Mutating a minibinder against a PemK/MazF family toxin

The target was a type II toxin-antitoxin system PemK/MazF family toxin from Acidobacteriota.

Target sequence: MASNPCTPNVAPRRGEIWTAYLEPGAKQRHWVLIVSLDARNLSGHAFTVLAVPFASRIAEAPSTLVLPPGETGLPGVSCLRGHFIMTLPKSQLIERTPRSLSASRMREVSAAIRRSFDPEAP

Starting binder sequence: SEAERLARELERTMSQIERLLDELERARDPRRADEIFDRAQDLVERAADLWKELYDRGAAREEWVERLDRIGARLYAPFLKKKAQ

Predicted complex (target, then binder):
């Protein structure tokens, strides 16, 4: 197996909530939702995931999803903005938090992301 | 310490938000209500950032999470009802 010194000990999985640095050299961690397929997440040959950072400010848009307190492990209400989907190096993931989103929520997340770029999305 | 300073700032910020929420619930003028809501959102964002800094220092307390949860539920109640399924 090719060595990747930045690969976390536990591979990320879709629906998990992780802390991460969003930029190289960042000092403050952010909470992100892993949205890439597990084929990518678990692969030792893929060094990135797709993720969506959580925000504490609500923006009303077809591409957003508002999550009540308690679902994410972040205090208060959390907002996912599907148009903020980003490619994130696995090496910038810090730790998996205890929370993950349900399959039902992940279907809503996928729909919100699709609405950010697809004019035909319902 | 820096953690103690951040904790005091977080508590002050949460108190400010709670006062704004009391004012918002009494507001009659839609324009005034929008102004209060916007300011409360700014402070919620500030509070979230302060909490994350405290978390990074190993100094976050569960009582702050509970308080911010209540603040969020009050401020965003209309959005939560529309989005809860």
């Amino acid at each position: 197996m090719a060595s990747n010194p930045c690969t976390p000990n536990v591979a990320p999985r879709r629906g998990e909530i992780w802390t991460a640095y969003l930029e190289p050299g960042a000092k403050q961690r952010h909470w992100v939702l892993i949205v890439s397929l597990d084929a990518r997440n678990l692969s030792g040959h893929a060094f990135t995931v797709l993720a969506v950072p959580f925000a504490s400010r609500i923006a009303e848009a077809p591409s957003t999803l508002v999550l009540p307190p308690g679902e994410t492990g972040l205090p208060g209400v959390s907002c996912l903005r599907g148009h903020f989907i980003m490619t994130l190096p696995k090496s910038q993931l810090i730790e998996r938090t205890p929370r993950s989103l349900s399959a039902s929520r992940m279907r809503e997340v996928s729909a919100a992301i699709r609405r950010s770029f697809d004019p035909e999305a319902p | 310490s820096e953690a103690e300073r951040l904790a005091r700032e977080l508590e002050r910020t949460m108190s400010q938000i709670e006062r704004l929420l009391d004012e918002l619930e009494r507001a009659r003028d839609p324009r005034r209500a929008d102004e209060i809501f916007d300011r409360a959102q700014d402070l919620v964002e500030r509070a979230a950032d302060l909490w994350k800094e405290l978390y990074d220092r190993g100094a976050a307390r569960e009582e702050w999470v509970e308080r911010l949860d209540r603040i969020g539920a009050r401020l965003y109640a209309p959005f939560l009802k529309k989005k809860a399924q």

Every structure and effect on binding described here was computed, not measured.

Trial 1. Gln41Phe + Glu53Asn, when placed in the starting binder, shifted predicted binding sharply for the worse. On binder helix 2, Gln41 had packed against target Arg57 and hydrogen-bonded to the Ile58 backbone, while Glu53 only grazed target Gln28. The variant had no reliable pose. A phenyl ring cannot make that hydrogen bond, which may have contributed.

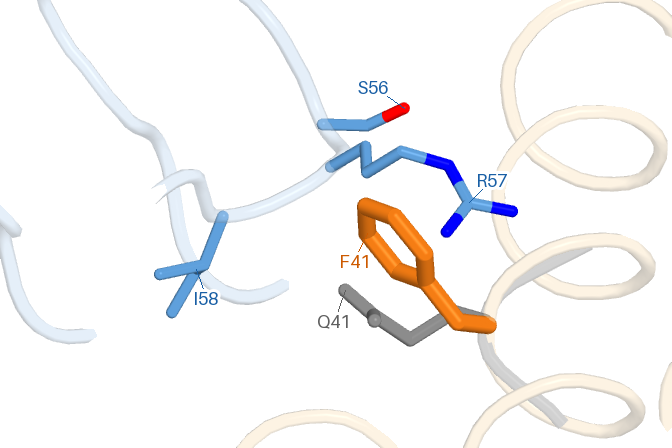
Gln41Phe near target Ser56, Arg57 and Ile58, overlaid on the parent pose, with the old side chain gray, the new one orange and target residues blue. These views use one predicted model apiece and draw its polar contacts as dashes; only those that persist from model to model count as bonds in the text.

Trial 2. Val65Thr seemed to diminish predicted affinity greatly. Val65, on binder helix 3, had rested against target Pro75. Threonine is similar in shape but more polar, and this small change alone did not readily explain why no dependable pose emerged.

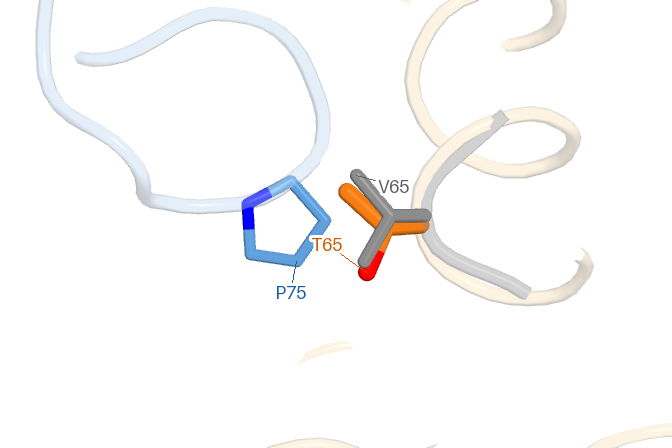
Val65Thr beside target Pro75, overlaid on the parent pose.

Trial 3. The sequence containing Gln41Ser + Lys52Thr + Gly72Ala was predicted to bind far more loosely. Ser41 hardly reached target Arg57 and lacked the bond to Ile58. Lys52 had lain against target Trp31, whereas Thr52 met Gln28, and Ala72 packed against target Gly76. The two shortened side chains probably gave up more than alanine added.

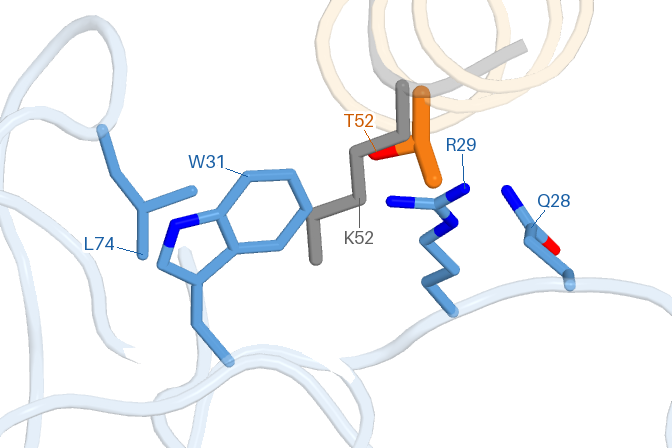
Lys52Thr with target Gln28, Arg29, Trp31 and Leu74.

Trial 4. Asp49Glu + Asp69Ile, when placed in the parent sequence, moved computed binding in a strongly unfavorable direction. Asp49 had only brushed target Gln28, but Asp69 had touched target Pro69 and hydrogen-bonded to the Gly76 backbone. Isoleucine's side chain cannot form such a bond, one possible reason the complex could not be modelled with confidence.

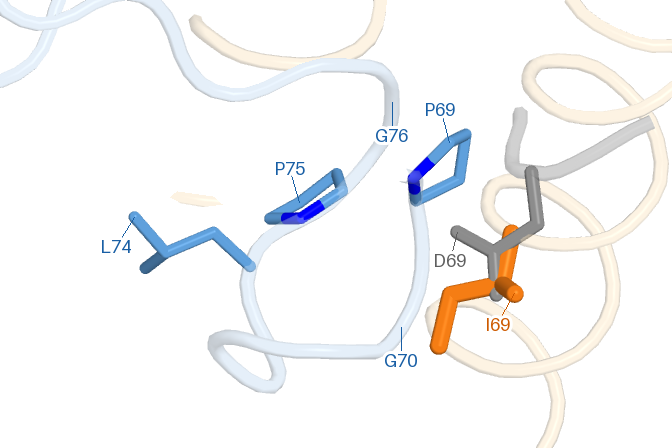
Asp69Ile near target Pro69, Leu74, Pro75 and Gly76.

Trial 5. Asp42Glu + Asp56Lys seemed to cut predicted affinity severely. These helix 2 aspartates had formed salt bridges with target Arg57 and Arg29, respectively. No trustworthy pose remained. The longer acid may have fitted poorly, or the lysine may have been repelled by Arg29.

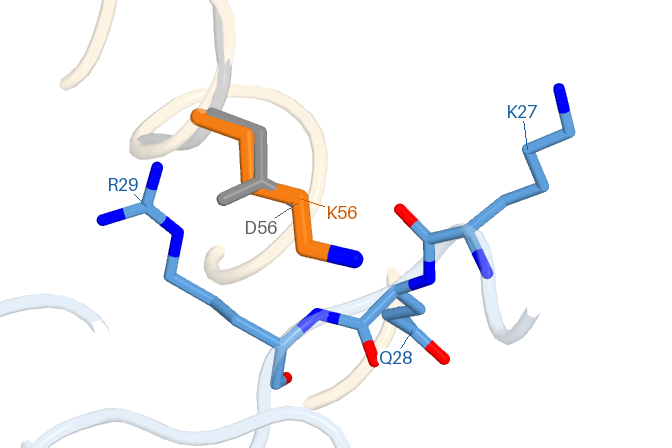
Asp56Lys near target Lys27, Gln28 and Arg29, overlaid on the parent pose.

Trial 6. The sequence containing Asp56Asn bound with essentially unchanged tightness in the prediction. Neutral Asn56 lost the salt bridge but still packed against target Arg29, suggesting that this charge pair contributed little.

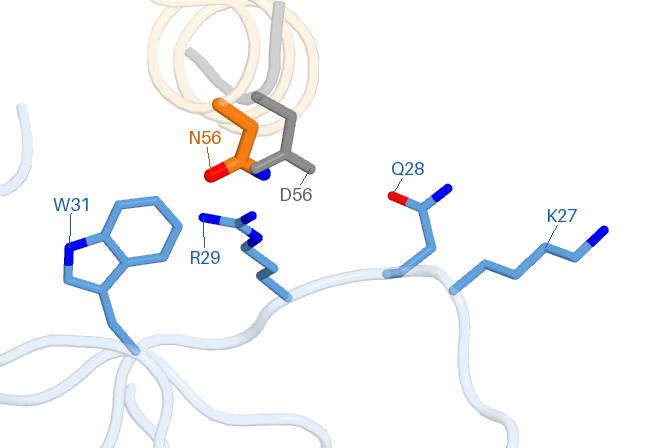
Asp56Asn with target Lys27, Gln28, Arg29 and Trp31.

Trial 7. Leu80Trp shifted predicted binding very unfavorably. Leu80, late in helix 3, had sat against target Pro68. The much larger indole may not have fitted there, though the pose was too uncertain to show this.

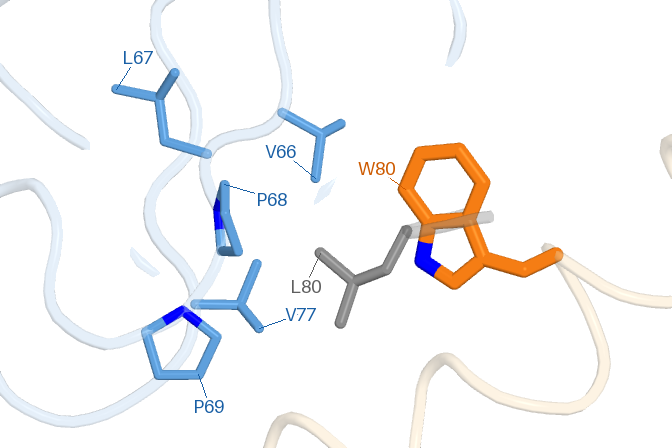
Leu80Trp near target Val66, Pro68 and Val77, overlaid on the parent pose.

Trial 8. Ala3Asp + Val65Thr seemed to enhance predicted affinity, and this variant became the parent sequence. Thr65 packed against target Pro75 as valine had, and position 3, on helix 1, made no steady contact before or after. Since Val65Thr alone had fared badly, the difference lay with Asp3. An acid near a helix's start can stabilize it, but the contacts did not explain the reversal.

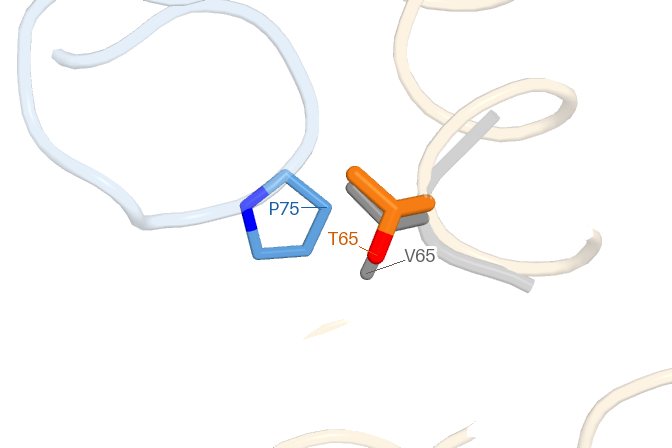
Val65Thr beside target Pro75.

Trial 9. The sequence containing Ala33Gly + Ala48Met + Phe79Tyr was predicted to bind more tightly and became the new parent sequence. Ala48 had scarcely reached target Ser56, whereas the long, flexible Met48 packed against Ser56, Leu74 and Pro75. Tyr79 kept phenylalanine's contacts with target Ile58 and Glu60 and added Val66. Position 33 stayed clear of the target. Broader packing plausibly helped, though no mutation was tested alone.

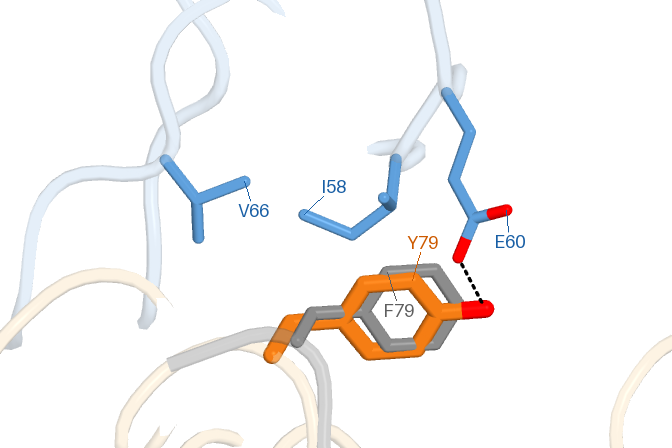
Phe79Tyr with target Ile58, Glu60 and Val66.

Trial 10. Glu45Asp + Glu53Ala + Leu68Phe, when placed in the parent sequence, shifted modelled binding unfavorably. The shorter Asp45 kept the salt bridge to target Arg57 and gained a hydrogen bond to Ser56, but no longer packed against the arginine. Ala53 remained peripheral, Phe68 still met target Pro75, and binder Met48 lost target Leu74. Reduced packing may have outweighed the new bond.

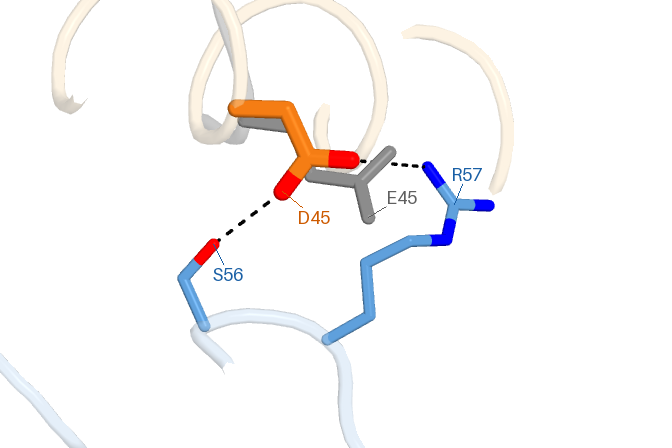
Glu45Asp with target Ser56 and Arg57.

Trial 11. Asp56Asn, now in the updated parent sequence, seemed to leave predicted affinity intact and was not kept. Packing against target Arg29 again survived without the salt bridge. Binder Tyr55 also lost its contact with that arginine, at little apparent cost.

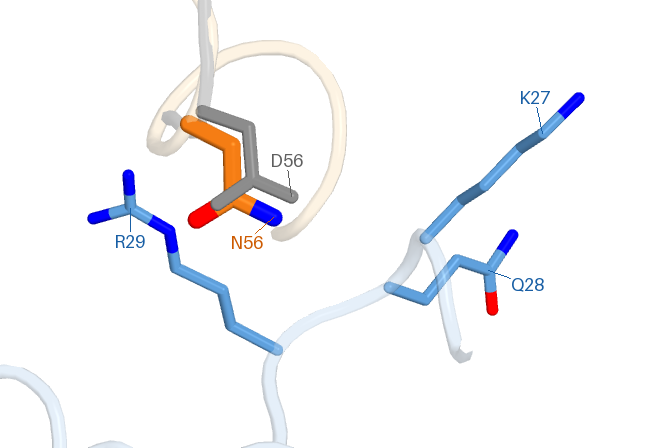
Asp56Asn with target Lys27, Gln28 and Arg29.

Trial 12. The sequence containing Gln41Asp + Thr65Ile was predicted to bind more loosely. Asp41 formed a salt bridge with target Arg57 in place of glutamine's packing and its bond to the Ile58 backbone. Ile65 stayed on target Pro75, while binder Tyr79 lost target Val66. Another charge pair was perhaps a poor trade for glutamine's reach.

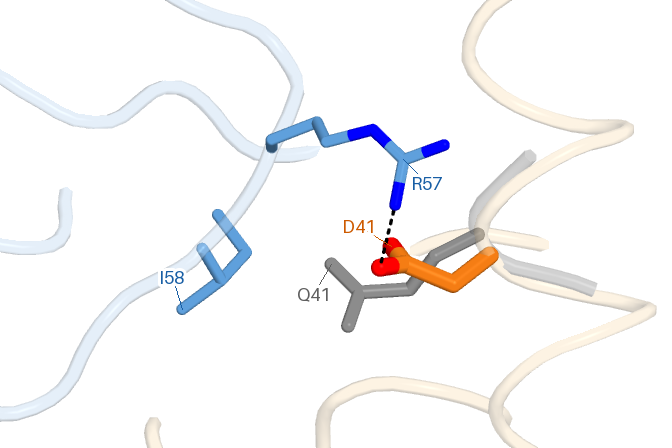
Gln41Asp with target Arg57 and Ile58.

Trial 13. Gln41Pro + Glu45Arg + Tyr55His moved predicted binding steeply downward. No credible pose was found, and each mutation offered a possible cause. Proline could disrupt helix 2, and Arg45 put a positive charge where glutamate had paired with target Arg57. The smaller histidine replaced a tyrosine that had packed against target Arg29 and Trp31 and hydrogen-bonded to Glu95.

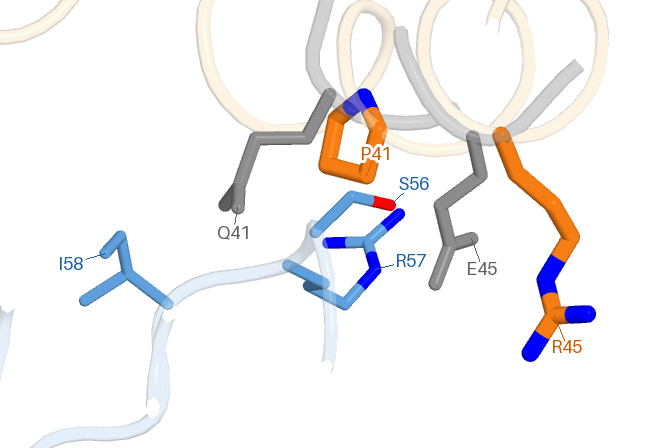
Gln41Pro + Glu45Arg near target Ser56, Arg57 and Ile58, overlaid on the parent pose.

Trial 14. Val44Tyr + Tyr76Asn + Leu80Val seemed to diminish predicted affinity. Tyr44 gained packing against target Ser56 and a hydrogen bond to the Val77 backbone, and binder Gln41 picked up target Ile58. However, Tyr76 had covered Ile58 and Val77 and bonded to the Ser56 backbone, whereas Asn76 only skimmed the target. Val80 fell short of target Pro68. The losses on helix 3 probably exceeded the gains on helix 2.

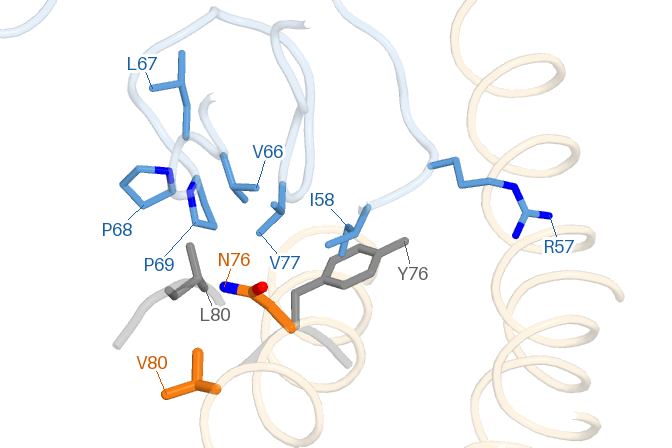
Tyr76Asn + Leu80Val with target Ile58, Val66, Pro68 and Val77.

Trial 15. The sequence containing Met48Ile + Asp69Gln bound more loosely in the prediction. Branched Ile48 kept target Pro75 but lost Ser56 and Leu74. Gln69 bonded to the backbone of target Leu74 instead of Gly76, and packed against Gly70 and Pro75 instead of Pro69. The binder also lost Gln41's bond to target Ile58 and Leu80's contact with target Pro68, suggesting a shifted fit.

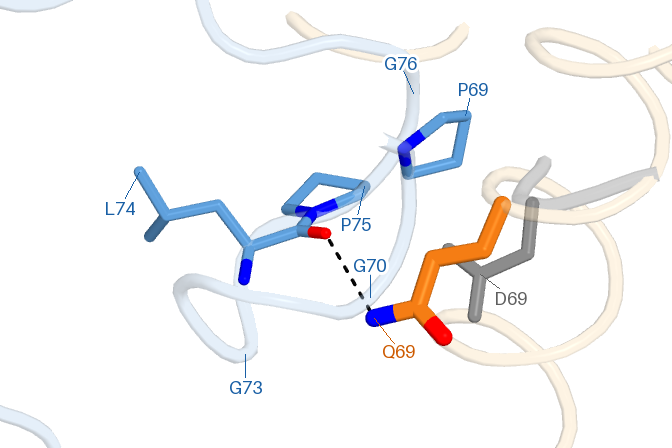
Asp69Gln with target Pro69, Gly70, Leu74, Pro75 and Gly76.

Trial 16. Asp69Glu, when placed in the parent sequence, caused a large unfavorable shift in predicted binding. Glu69 touched target Pro75 but lost both Pro69 and the Gly76 hydrogen bond, and binder Leu80 left target Pro68. Because the charge was unchanged, aspartate's short length appeared to matter for meeting this loop's backbone.

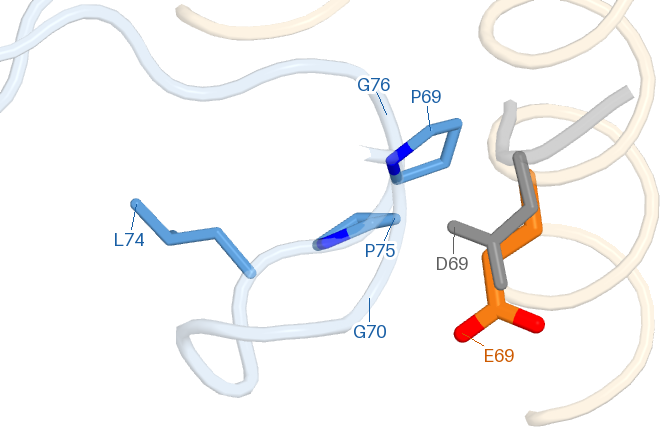
Asp69Glu with target Pro69, Pro75 and Gly76.

Trial 17. Asp56Met seemed to leave predicted affinity about where it was and was not adopted. Like asparagine, methionine packed against target Arg29 without a salt bridge, and binder Tyr55 lost that arginine. Position 56 apparently tolerated both polar and nonpolar neutral residues.

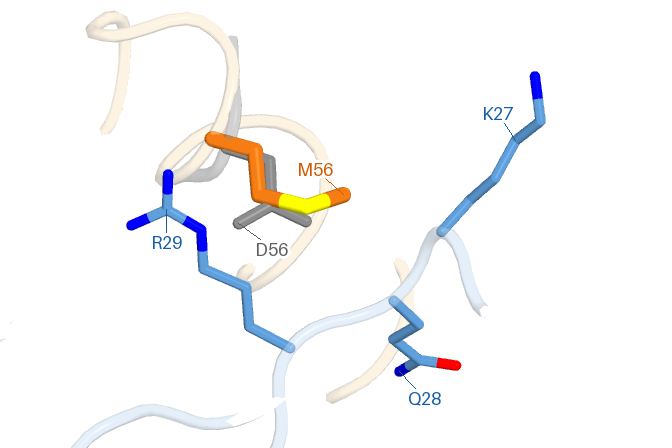
Asp56Met with target Lys27, Gln28 and Arg29.

Trial 18. The sequence containing Gln41Leu + Asp42Glu + Glu53Arg was predicted to bind much more loosely. Its pose was unreliable, leaving the cause open. Leucine could not supply glutamine's bond to target Ile58, Glu42 lengthened an acid paired with target Arg57, and Arg53 added positive charge near the target's basic Lys27 and Arg29.

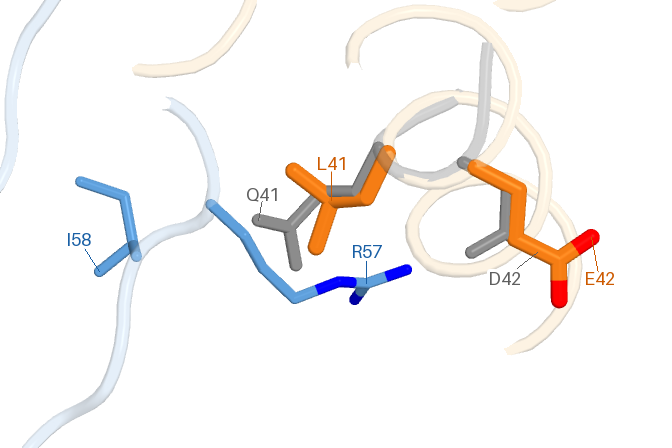
Gln41Leu + Asp42Glu near target Arg57 and Ile58, overlaid on the parent pose.

Trial 19. Pro78Trp shifted predicted binding favorably and was kept. Neither residue steadily touched the target. Elsewhere, binder Phe37 gained packing against target Ile58, and binder Asp38 gained a salt bridge and a backbone hydrogen bond with target Arg57. Binder Met48, Tyr76 and Leu80 lost target Leu74, Ile58 and Pro68, respectively. Removing a proline may have relaxed helix 3 and reseated the binder.

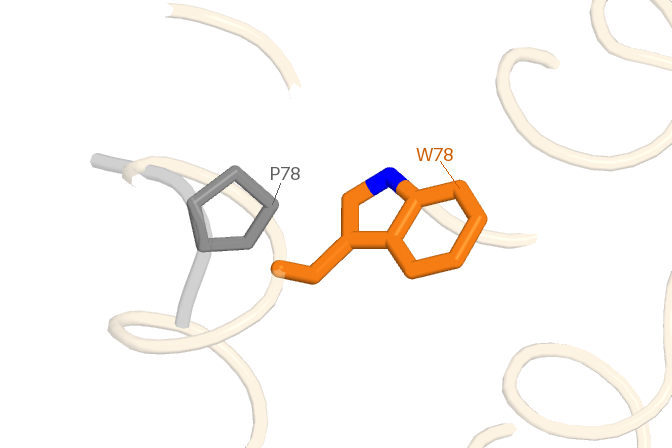
Pro78Trp, with no target residue close enough to draw.

The best design carried Ala3Asp + Ala33Gly + Ala48Met + Val65Thr + Pro78Trp + Phe79Tyr. Its interface was modelled confidently, and its predicted binding far exceeded that of the starting binder.

Final binder sequence: SEDERLARELERTMSQIERLLDELERARDPRRGDEIFDRAQDLVERAMDLWKELYDRGAAREEWTERLDRIGARLYAWYLKKKAQ

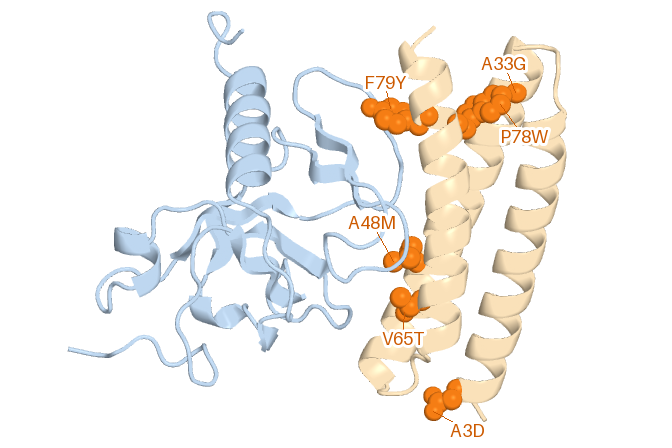
The final complex, with the target pale blue, the binder pale orange and side chains that differ from the start as orange spheres.

Overall, the predictions favored surrounding target Arg57 with binder acids at 38, 42 and 45, with Gln41 bonding to the neighboring Ile58 backbone and Phe37 packing against Ile58. They favored a short acid, Asp69, at the target Gly76 backbone. Binder Met48, Trp51, Thr65 and Leu68 supplied packing around target Pro75, while Trp51, Lys52 and Tyr55 covered target Trp31. On helix 3, aromatic side chains suited the surface: Tyr76 met target Val66 and Pro68, and Tyr79 met Ile58, Val66 and Glu60, with binder Lys83 also pairing with Glu60. Position 56 did not appear to need its charge.

The predictions disfavored lengthening Asp69, placing tryptophan at 80 and introducing Thr65 without Asp3. Every variant that replaced Gln41 or put a positive charge opposite a target arginine also fared worse, although always alongside other mutations. Positions away from the interface mattered too, with aspartate favored at 3 and tryptophan over proline at 78.